# Side-chain preferences at an antibody interface with a DUF6429 protein

The surface that the antibody Fv covers on its target, a bacterial DUF6429 domain-containing protein, combines helices with neighbouring loops and strands. It is largely polar and rich in acidic side chains, with basic and hydrophobic groups among them. All structures and binding effects described here are predicted by computation, not measured in the laboratory.

Target sequence: MEEKIKELTLLLMYLTSFTERGYDVKKAWKGYDFDIMNNLDEQGFINSGRNRNKSVVITEDGEKYAEELIKKYGVEQ

Starting design: VH: EVQLVQSGAEVKKPGASVKVSCKASGYTFTDYNIHWVRQAPGQGLEWIGYIILIIDRPTYARKFQGRVTMTADTSTSTVYMELSSLRSEDTAVYYCARFLKKSQRSLAYWGQGTLVTVSS VL: DVQVTQSPSSLSASVGDRVTITCRSSQSLDDEDGFNYISWYLHKPGKAPQLLIYENSNRASGVPDRFSGSGSGTDFTLTISSLQPEDFATYYCQQFYRSTMTFGQGTKVEIK

The two are predicted to dock like this:
Amino acid sequence: MEEKIKELTLLLMYLTSFTERGYDVKKAWKGYDFDIMNNLDEQGFINSGRNRNKSVVITEDGEKYAEELIKKYGVEQ
Amino acid sequence: EVQLVQSGAEVKKPGASVKVSCKASGYTFTDYNIHWVRQAPGQGLEWIGYIILIIDRPTYARKFQGRVTMTADTSTSTVYMELSSLRSEDTAVYYCARFLKKSQRSLAYWGQGTLVTVSS
Amino acid sequence: DVQVTQSPSSLSASVGDRVTITCRSSQSLDDEDGFNYISWYLHKPGKAPQLLIYENSNRASGVPDRFSGSGSGTDFTLTISSLQPEDFATYYCQQFYRSTMTFGQGTKVEIK
């Protein structure tokens, strides 16, 4: 159950991700469970950065993981 | 204790393939990515690529795309790197390495290295 | 891809010398993602590389305090405050950015 919640959290972050002008990276807003966010950061799937922004970067590894989760959870065709 | 133990030295002819193994122990295998780095004689360290073990998905350095395949066997906690169409300049020591727990960007644990010699 | 370039390529030094090695990135590694992590390695022939510094300035476990790292943006340094006999080796800086790892070309520190 907890692993599934972490997977769905990353997947939701990816599906609602955005880019900022001049930067070619995907970002997500903060506001998910702090322990899950920290775990995703430690595993290298997101990066909170040293600037304590309202958003985090979804790493390229995080994008690859989310692409597999799209298939696992059947989110899009 | 984290350990990465690699397969033994190999001698190959140009055009052949080589498959090097890296057996991990002392941690949960799928929690950490495995990188491959090589060093040819008189050269610096050169990154080959890595595999995201939780999704069994490799990423290869541009120079090696089309010639390298990385796979894993979770039942034996082993990662494999196969390099095809070998040339003399592929003669090198090949290392597997794992990231530091506190930083997924720094390679703290290294295998002992596998010498691959490509000669006629 | 981000490139990193080390300077000097080699140096000769005596035990007790202060040694500084620089690593320059082809683009600023601080500005885009809020973090960038330069690592430094020591490498001797016949042995696997050894992690010295991670995240720009943190010493890895078991690394003596004579090793220090600093820098940000495009310029990073490794300093050995008092060179010891076991420190004669080749040193590499490394970055990992957007799923791509790059090593500097190395700096060989030789005994004088």
């Amino acid at each position: 159950m907890e692993e599934k919640i972490k997977e769905l959290t990353l997947l939701l972050m990816y599906l609602t991700s955005f880019t900022e002008r001049g930067y070619d990276v995907k970002k997500a807003w903060k506001g998910y469970d702090f322990d899950i966010m920290n775990n995703l950061d430690e595993q290298g799937f997101i990066n909170s950065g040293r600037n304590r922004n309202k958003s985090v970067v979804i790493t390229e590894d995080g994008e690859k993981y989310a692409e597999e989760l799209i298939k696992k959870y059947g989110v899009e065709q | 204790e984290v350990q990465l133990v690699q397969s033994g030295a190999e001698v190959k002819k140009p055009g052949a393939s080589v498959k090097v193994s890296c057996k991990a122990s002392g941690y949960t295998f799928t929690d950490y990515n495995i990188h491959w780095v090589r060093q040819a004689p008189g050269q610096g360290l050169e990154w080959i690529g890595y595999i995201i073990l939780i999704i069994d998905r490799p990423t290869y350095a541009r120079k090696f795309q089309g010639r390298v395949t990385m796979t894993a066997d979770t039942s034996t906690s082993t990662v494999y790197m196969e390099l095809s169409s070998l040339r003399s300049e592929d003669t090198a020591v090949y290392y597997c390495a794992r990231f530091l727990k506190k930083s997924q960007r720094s390679l703290a644990y290294w295998g002992q290295g596998t010498l691959v010699t490509v000669s006629s | 891809d981000v490139q990193v370039t080390q300077s000097p390529s080699s140096l000769s030094a005596s035990v007790g010398d202060r040694v500084t090695i620089t690593c320059r990135s082809s683009q600023s590694l601080d500005d885009e993602d809020g973090f960038n992590y330069i690592s430094w390695y020591l490498h001797k022939p016949g042995k696997a590389p050894q992690l010295l510094i991670y995240e720009n300035s943190n010493r890895a476990s078991g690394v003596p305090d004579r090793f220090s790292g600093s820098g940000s943006g495009t310029d990073f340094t490794l300093t050995i405050s008092s060179l010891q006999p076991e420190d004669f080796a080749t040193y590499y800086c490394q970055q990992f950015y957007r799923s791509t790892m790059t090593f500097g070309q190395g700096t060989k520190v030789e005994i004088k």

Numbering is sequential along each chain and follows no antibody scheme. In the starting model, the heavy-chain CDR-H2 loop lies against the target helix bearing Asp61, Lys64, Tyr65, Glu67 and Glu68, while CDR-H3 meets target Gly44. Light-chain CDR-L1 covers the region around target Asn47, and CDR-L3 reaches target Asp24 and Asp61. Each round modifies the best design so far and is compared with it.

## 1. Heavy-chain Lys102Pro

With heavy-chain Lys102Pro, predicted binding is stronger, and the substitution is carried forward. The lysine in CDR-H3 has no stable partner on the target, whereas proline rests against target Gln43. Heavy-chain Gln104 meanwhile loses its packing with target Gly44. Because proline restricts the backbone, it may hold the loop in a suitable shape as well as supplying a contact.

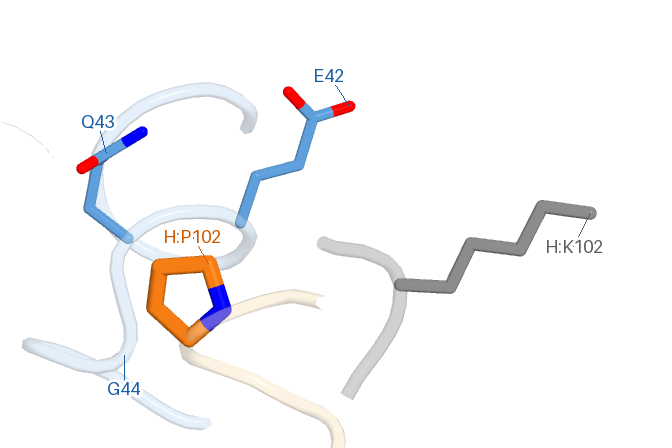
Heavy-chain Lys102Pro near target Glu42, Gln43 and Gly44, with the old binder overlaid on the new pose (old side chain gray, new orange, target residues blue). Each close-up shows one of several predicted models, with close polar atoms joined by dashes; the description keeps to bonds found in a majority of the models.

## 2. Light-chain Ser99His

Predicted affinity falls sharply with light-chain Ser99His, so serine stays. The serine sits against target Glu60, with which it shares a backbone hydrogen bond, and also hydrogen-bonds to target Asp61 and Lys64. The variant cannot be placed reliably on the target, so its contacts are unknown. An imidazole ring may be too bulky for this closely surrounded site.

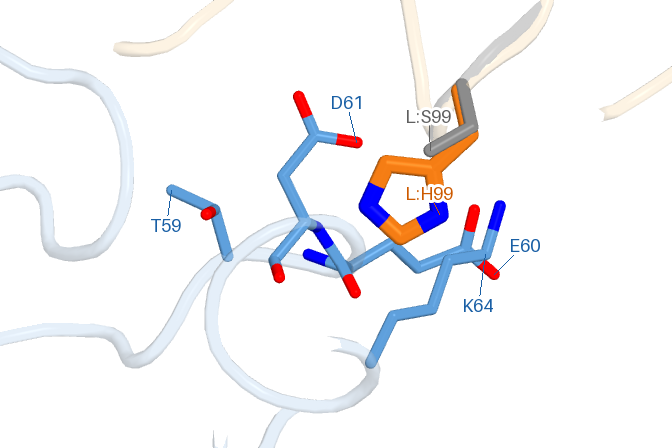
Light-chain Ser99His overlaid on the earlier design's pose, beside target Thr59, Glu60, Asp61 and Lys64.

## 3. Heavy-chain Ile52Tyr + Ser103Met

The modelled interface deteriorates greatly under heavy-chain Ile52Tyr + Ser103Met, and neither substitution is kept. Beforehand, heavy-chain Ile52 lies against target Asp61 and Lys64, while heavy-chain Ser103 only grazes target Asp41, Glu42 and Gly44. The variant yields no dependable bound structure. Both side chains grow, making crowding plausible, but the loss cannot be assigned to either alone.

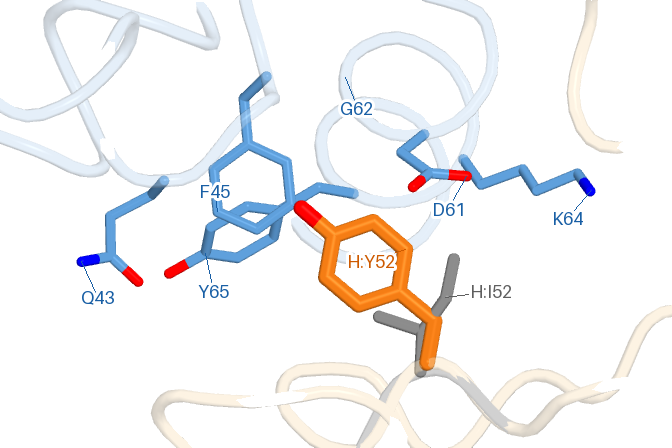
Heavy-chain Ile52Tyr overlaid on the earlier design's pose, among target residues including Phe45, Asp61, Lys64 and Tyr65.

## 4. Light-chain Tyr37Asn

Light-chain Tyr37Asn leaves predicted binding about the same and is not adopted. The tyrosine packs against target Arg50 and hydrogen-bonds to it, while the shorter asparagine makes no persistent contact. The interaction therefore appears to contribute little.

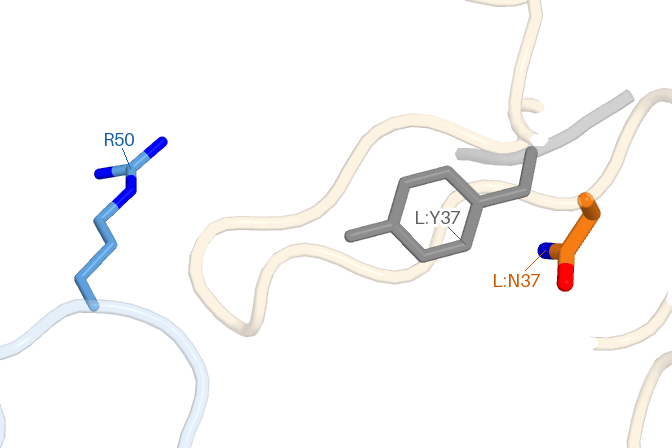
Light-chain Tyr37Asn beside target Arg50.

## 5. Light-chain Phe35Leu

Predicted affinity holds level with light-chain Phe35Leu, and phenylalanine is retained. The ring has no consistent target contact in the best design so far, and leucine merely brushes target Val25. Hydrogen bonds appear elsewhere: between the backbones of light-chain Glu32 and target Arg50, from the light-chain Gly34 backbone to target Asn47, and from light-chain Tyr97 to target Asp24. They bring no net benefit, perhaps because such bonds largely replace those made with water.

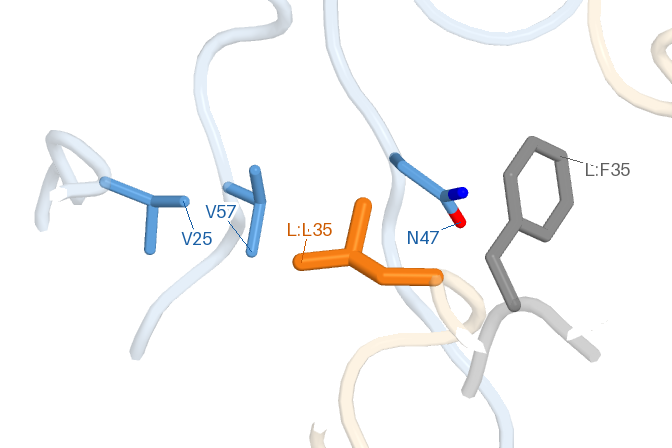
Light-chain Phe35Leu with target Val25, Asn47 and Val57.

## 6. Light-chain Ser99Asp

Light-chain Ser99Asp makes predicted binding much stronger and enters the best design so far. The serine's hydrogen bonds give way to a salt bridge with target Lys64, together with packing against that lysine and target Glu60. The new carboxylate lies close to the like charge of Glu60, but pairing with the lysine apparently outweighs the repulsion. Set beside the histidine result, this suggests a site suited to a compact, negatively charged group.

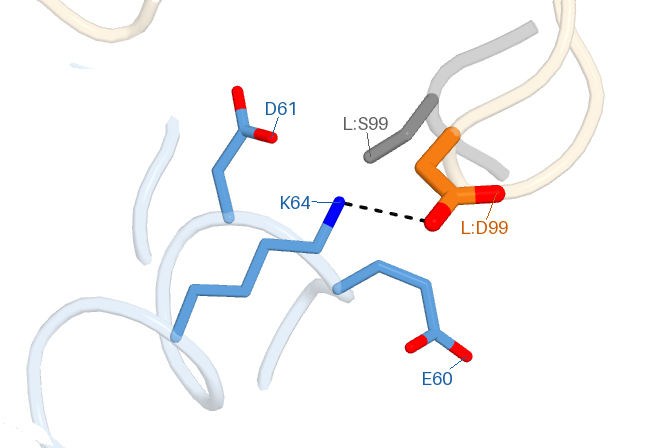
Light-chain Ser99Asp with target Glu60, Asp61 and Lys64.

## 7. Heavy-chain Pro102Asn + light-chain Tyr37Thr

Heavy-chain Pro102Asn + light-chain Tyr37Thr is expected to hurt considerably, and the pair is discarded. Proline's packing against target Gln43 is replaced by a glancing contact between asparagine and target Glu42, while heavy-chain Gln104 returns to target Gly44. Light-chain position 37 has no lasting contact before or after. The contacts point toward the loss of proline as the cause, although this round does not separate the substitutions.

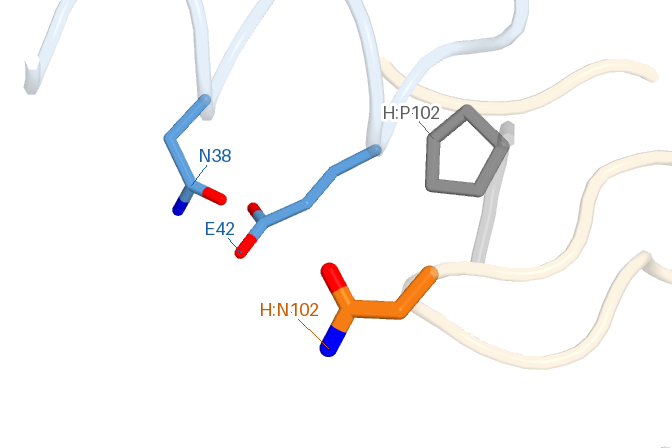
Heavy-chain Pro102Asn near target Asn38 and Glu42, with the old binder overlaid on the new pose.

## 8. Heavy-chain Pro102Ser

With heavy-chain Pro102Ser alone, predicted binding is far weaker, so proline remains. Serine gives up the packing against target Gln43 and finds no steady replacement. A new hydrogen bond from heavy-chain Asp31 to target Gln43 does not compensate, nor does packing of heavy-chain Ile52 and Ile54 against target Phe45. Replacing proline is thus enough for a large loss, possibly because the loop becomes more flexible.

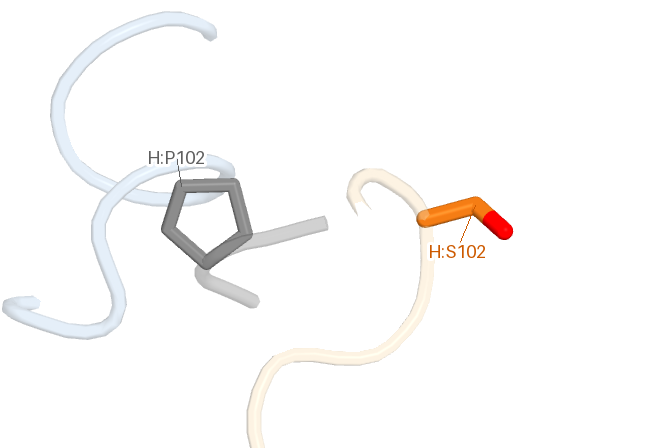
Heavy-chain Pro102Ser, with the old binder overlaid on the new pose and no target residue near enough to draw.

## 9. Heavy-chain Ile52Met + light-chain Leu29Ile

The modelled interface improves with heavy-chain Ile52Met + light-chain Leu29Ile, and both are carried forward. Methionine lies against target Asp61 and Lys64, as isoleucine does, and light-chain position 29 has no regular target contact in either form. Elsewhere, heavy-chain Ile54 gains packing with target Phe45, and light-chain Arg98 forms a salt bridge with target Glu60. The unbranched methionine may settle more easily on the helix, or the light-chain substitution may adjust loop shape, but neither can be credited individually.

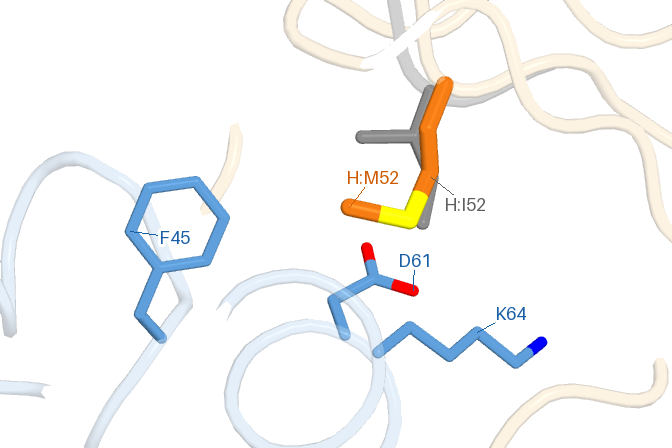
Heavy-chain Ile52Met with target Phe45, Asp61 and Lys64.

## 10. Heavy-chain Thr59Asn

Heavy-chain Thr59Asn is expected neither to help nor to hurt appreciably, and threonine stays. Its hydrogen bond to target Lys64 dwindles to a marginal contact with asparagine. Light-chain Arg98 loses its salt bridge to target Glu60 and light-chain Asp99 its packing with target Lys64, while light-chain Asp33 gains a hydrogen bond to target Tyr23. The contacts do not readily explain why these losses cost so little.

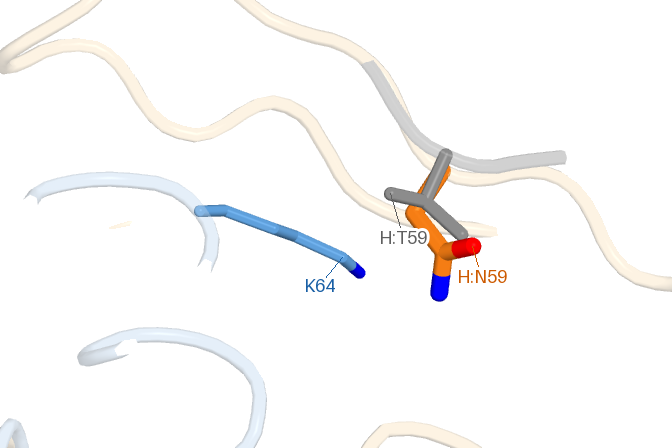
Heavy-chain Thr59Asn beside target Lys64.

## 11. Heavy-chain Arg57Tyr

After heavy-chain Arg57Tyr, predicted affinity is essentially unchanged, and arginine is kept. Tyrosine preserves the packing against target Lys64 but cannot form the salt bridge with target Glu67. That charge pair seems dispensable, as ion pairs often are when water can compete for them.

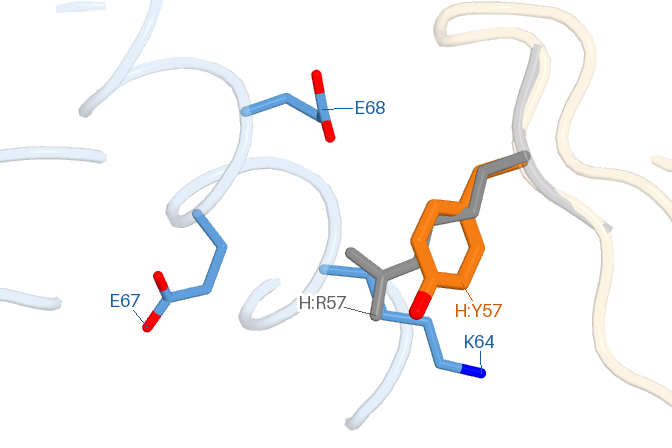
Heavy-chain Arg57Tyr with target Lys64, Glu67 and Glu68.

## 12. Heavy-chain Pro102Gln

Heavy-chain Pro102Gln causes a steep fall in predicted affinity and is set aside. The proline it replaces rests on target Gln43, but the variant's placement is too uncertain for contacts to be described. Lysine, serine and glutamine differ in length and charge, yet each fares worse than proline, which supports a role for the ring and its backbone constraint.

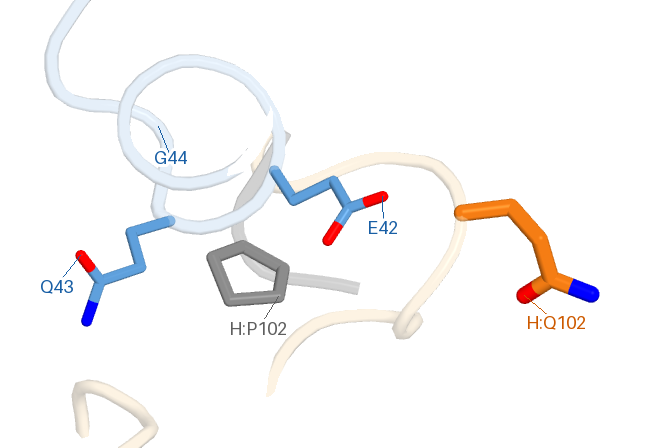
Heavy-chain Pro102Gln overlaid on the earlier design's pose, near target Glu42, Gln43 and Gly44.

## 13. Heavy-chain Arg57Thr

Predicted binding hardly moves with heavy-chain Arg57Thr, which is not retained. Threonine makes no sustained contact, losing both the salt bridge to target Glu67 and the packing against target Lys64. Even the packing that tyrosine preserves therefore looks unnecessary.

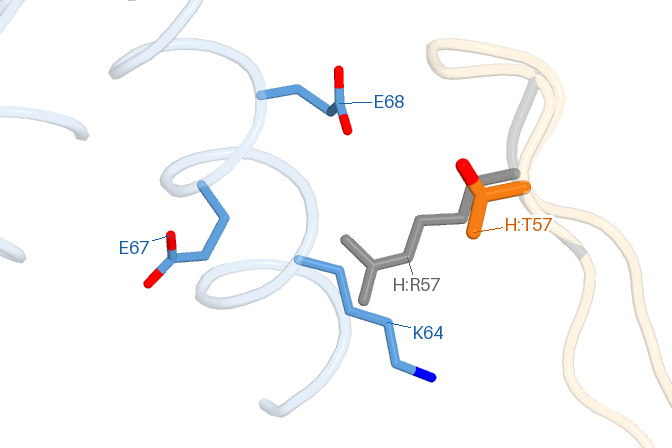
Heavy-chain Arg57Thr with target Lys64, Glu67 and Glu68.

## 14. Heavy-chain Met52Leu

The modelled interface is about as good with heavy-chain Met52Leu, and methionine remains. Leucine covers the same target residues, Asp61 and Lys64, although light-chain Asp99 no longer packs against that lysine. Aliphatic side chains of similar size appear able to fill this role.

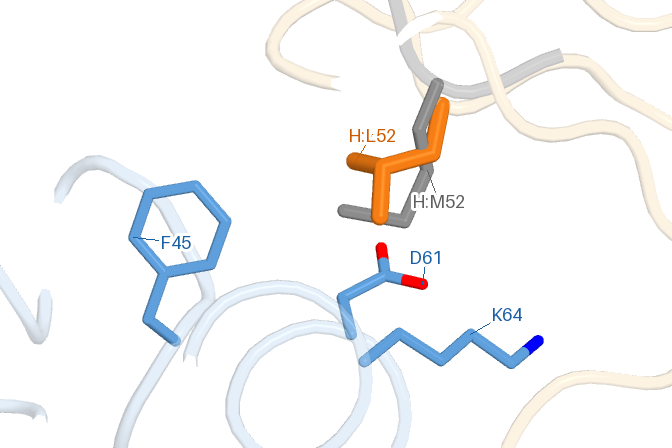
Heavy-chain Met52Leu with target Phe45, Asp61 and Lys64.

## 15. Heavy-chain Met52Arg

Predicted binding becomes much weaker with heavy-chain Met52Arg, and the substitution is dropped. Methionine fits against target Asp61 and Lys64, whereas no trustworthy complex emerges for the variant. Although arginine could in principle pair with the aspartate, it would probably force a bulky, strongly hydrated positive group next to the lysine.

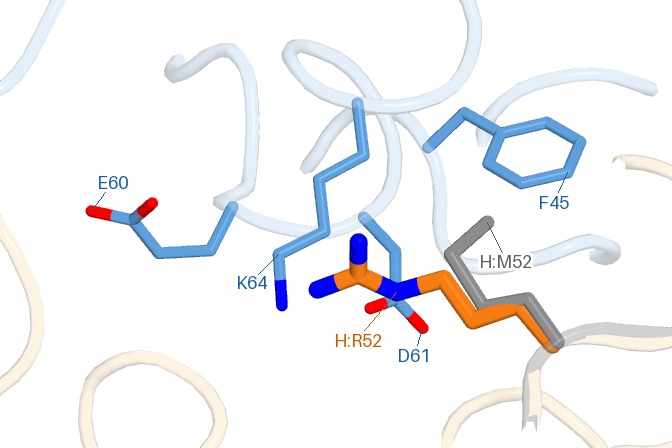
Heavy-chain Met52Arg overlaid on the earlier design's pose, with target Phe45, Glu60, Asp61 and Lys64.

## The best design and what the target favors

The best design overall is that of round 9, carrying heavy-chain Ile52Met + Lys102Pro and light-chain Leu29Ile + Ser99Asp. Its predicted binding is much stronger than that of the starting design, and its interface is modelled with confidence.

Final design: VH: EVQLVQSGAEVKKPGASVKVSCKASGYTFTDYNIHWVRQAPGQGLEWIGYIMLIIDRPTYARKFQGRVTMTADTSTSTVYMELSSLRSEDTAVYYCARFLKPSQRSLAYWGQGTLVTVSS VL: DVQVTQSPSSLSASVGDRVTITCRSSQSIDDEDGFNYISWYLHKPGKAPQLLIYENSNRASGVPDRFSGSGSGTDFTLTISSLQPEDFATYYCQQFYRDTMTFGQGTKVEIK

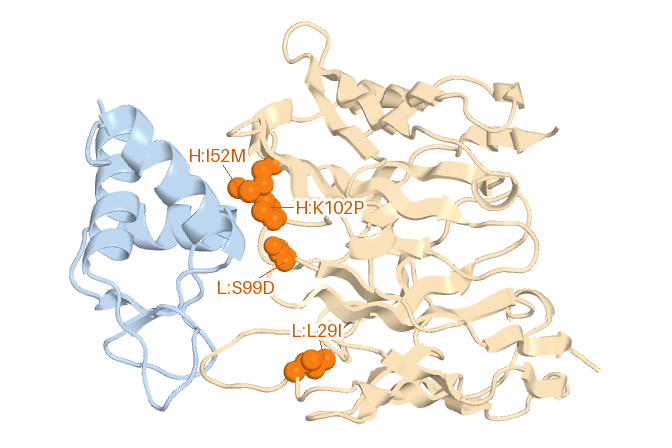
The whole final complex, with the target pale blue, the binder pale orange and side chains that differ from the start as orange spheres.

The modelled interface centres on target Asp61 and Lys64. Heavy-chain Asn33, Tyr50 and Thr59 supply hydrogen bonds there, while heavy-chain Ile54 and Ile55 cover neighbouring target Tyr65 and light-chain Arg98 pairs with target Asp24 and Glu60. Of these binder positions, only Thr59 is varied, so the importance of the others rests on the structure alone.

The predictions favor aspartate at light-chain position 99 to pair with target Lys64, proline at heavy-chain position 102 against target Gln43, and a medium-sized hydrophobic residue, such as methionine or leucine, at heavy-chain position 52. Heavy-chain positions 57 and 59 and light-chain positions 35 and 37 tolerate the single substitutions tried, without gain. The predictions argue against histidine at light-chain position 99, flexible polar replacements for the proline, and arginine at heavy-chain position 52. Tyrosine at that last position is also suspect, though it is tested only alongside another substitution.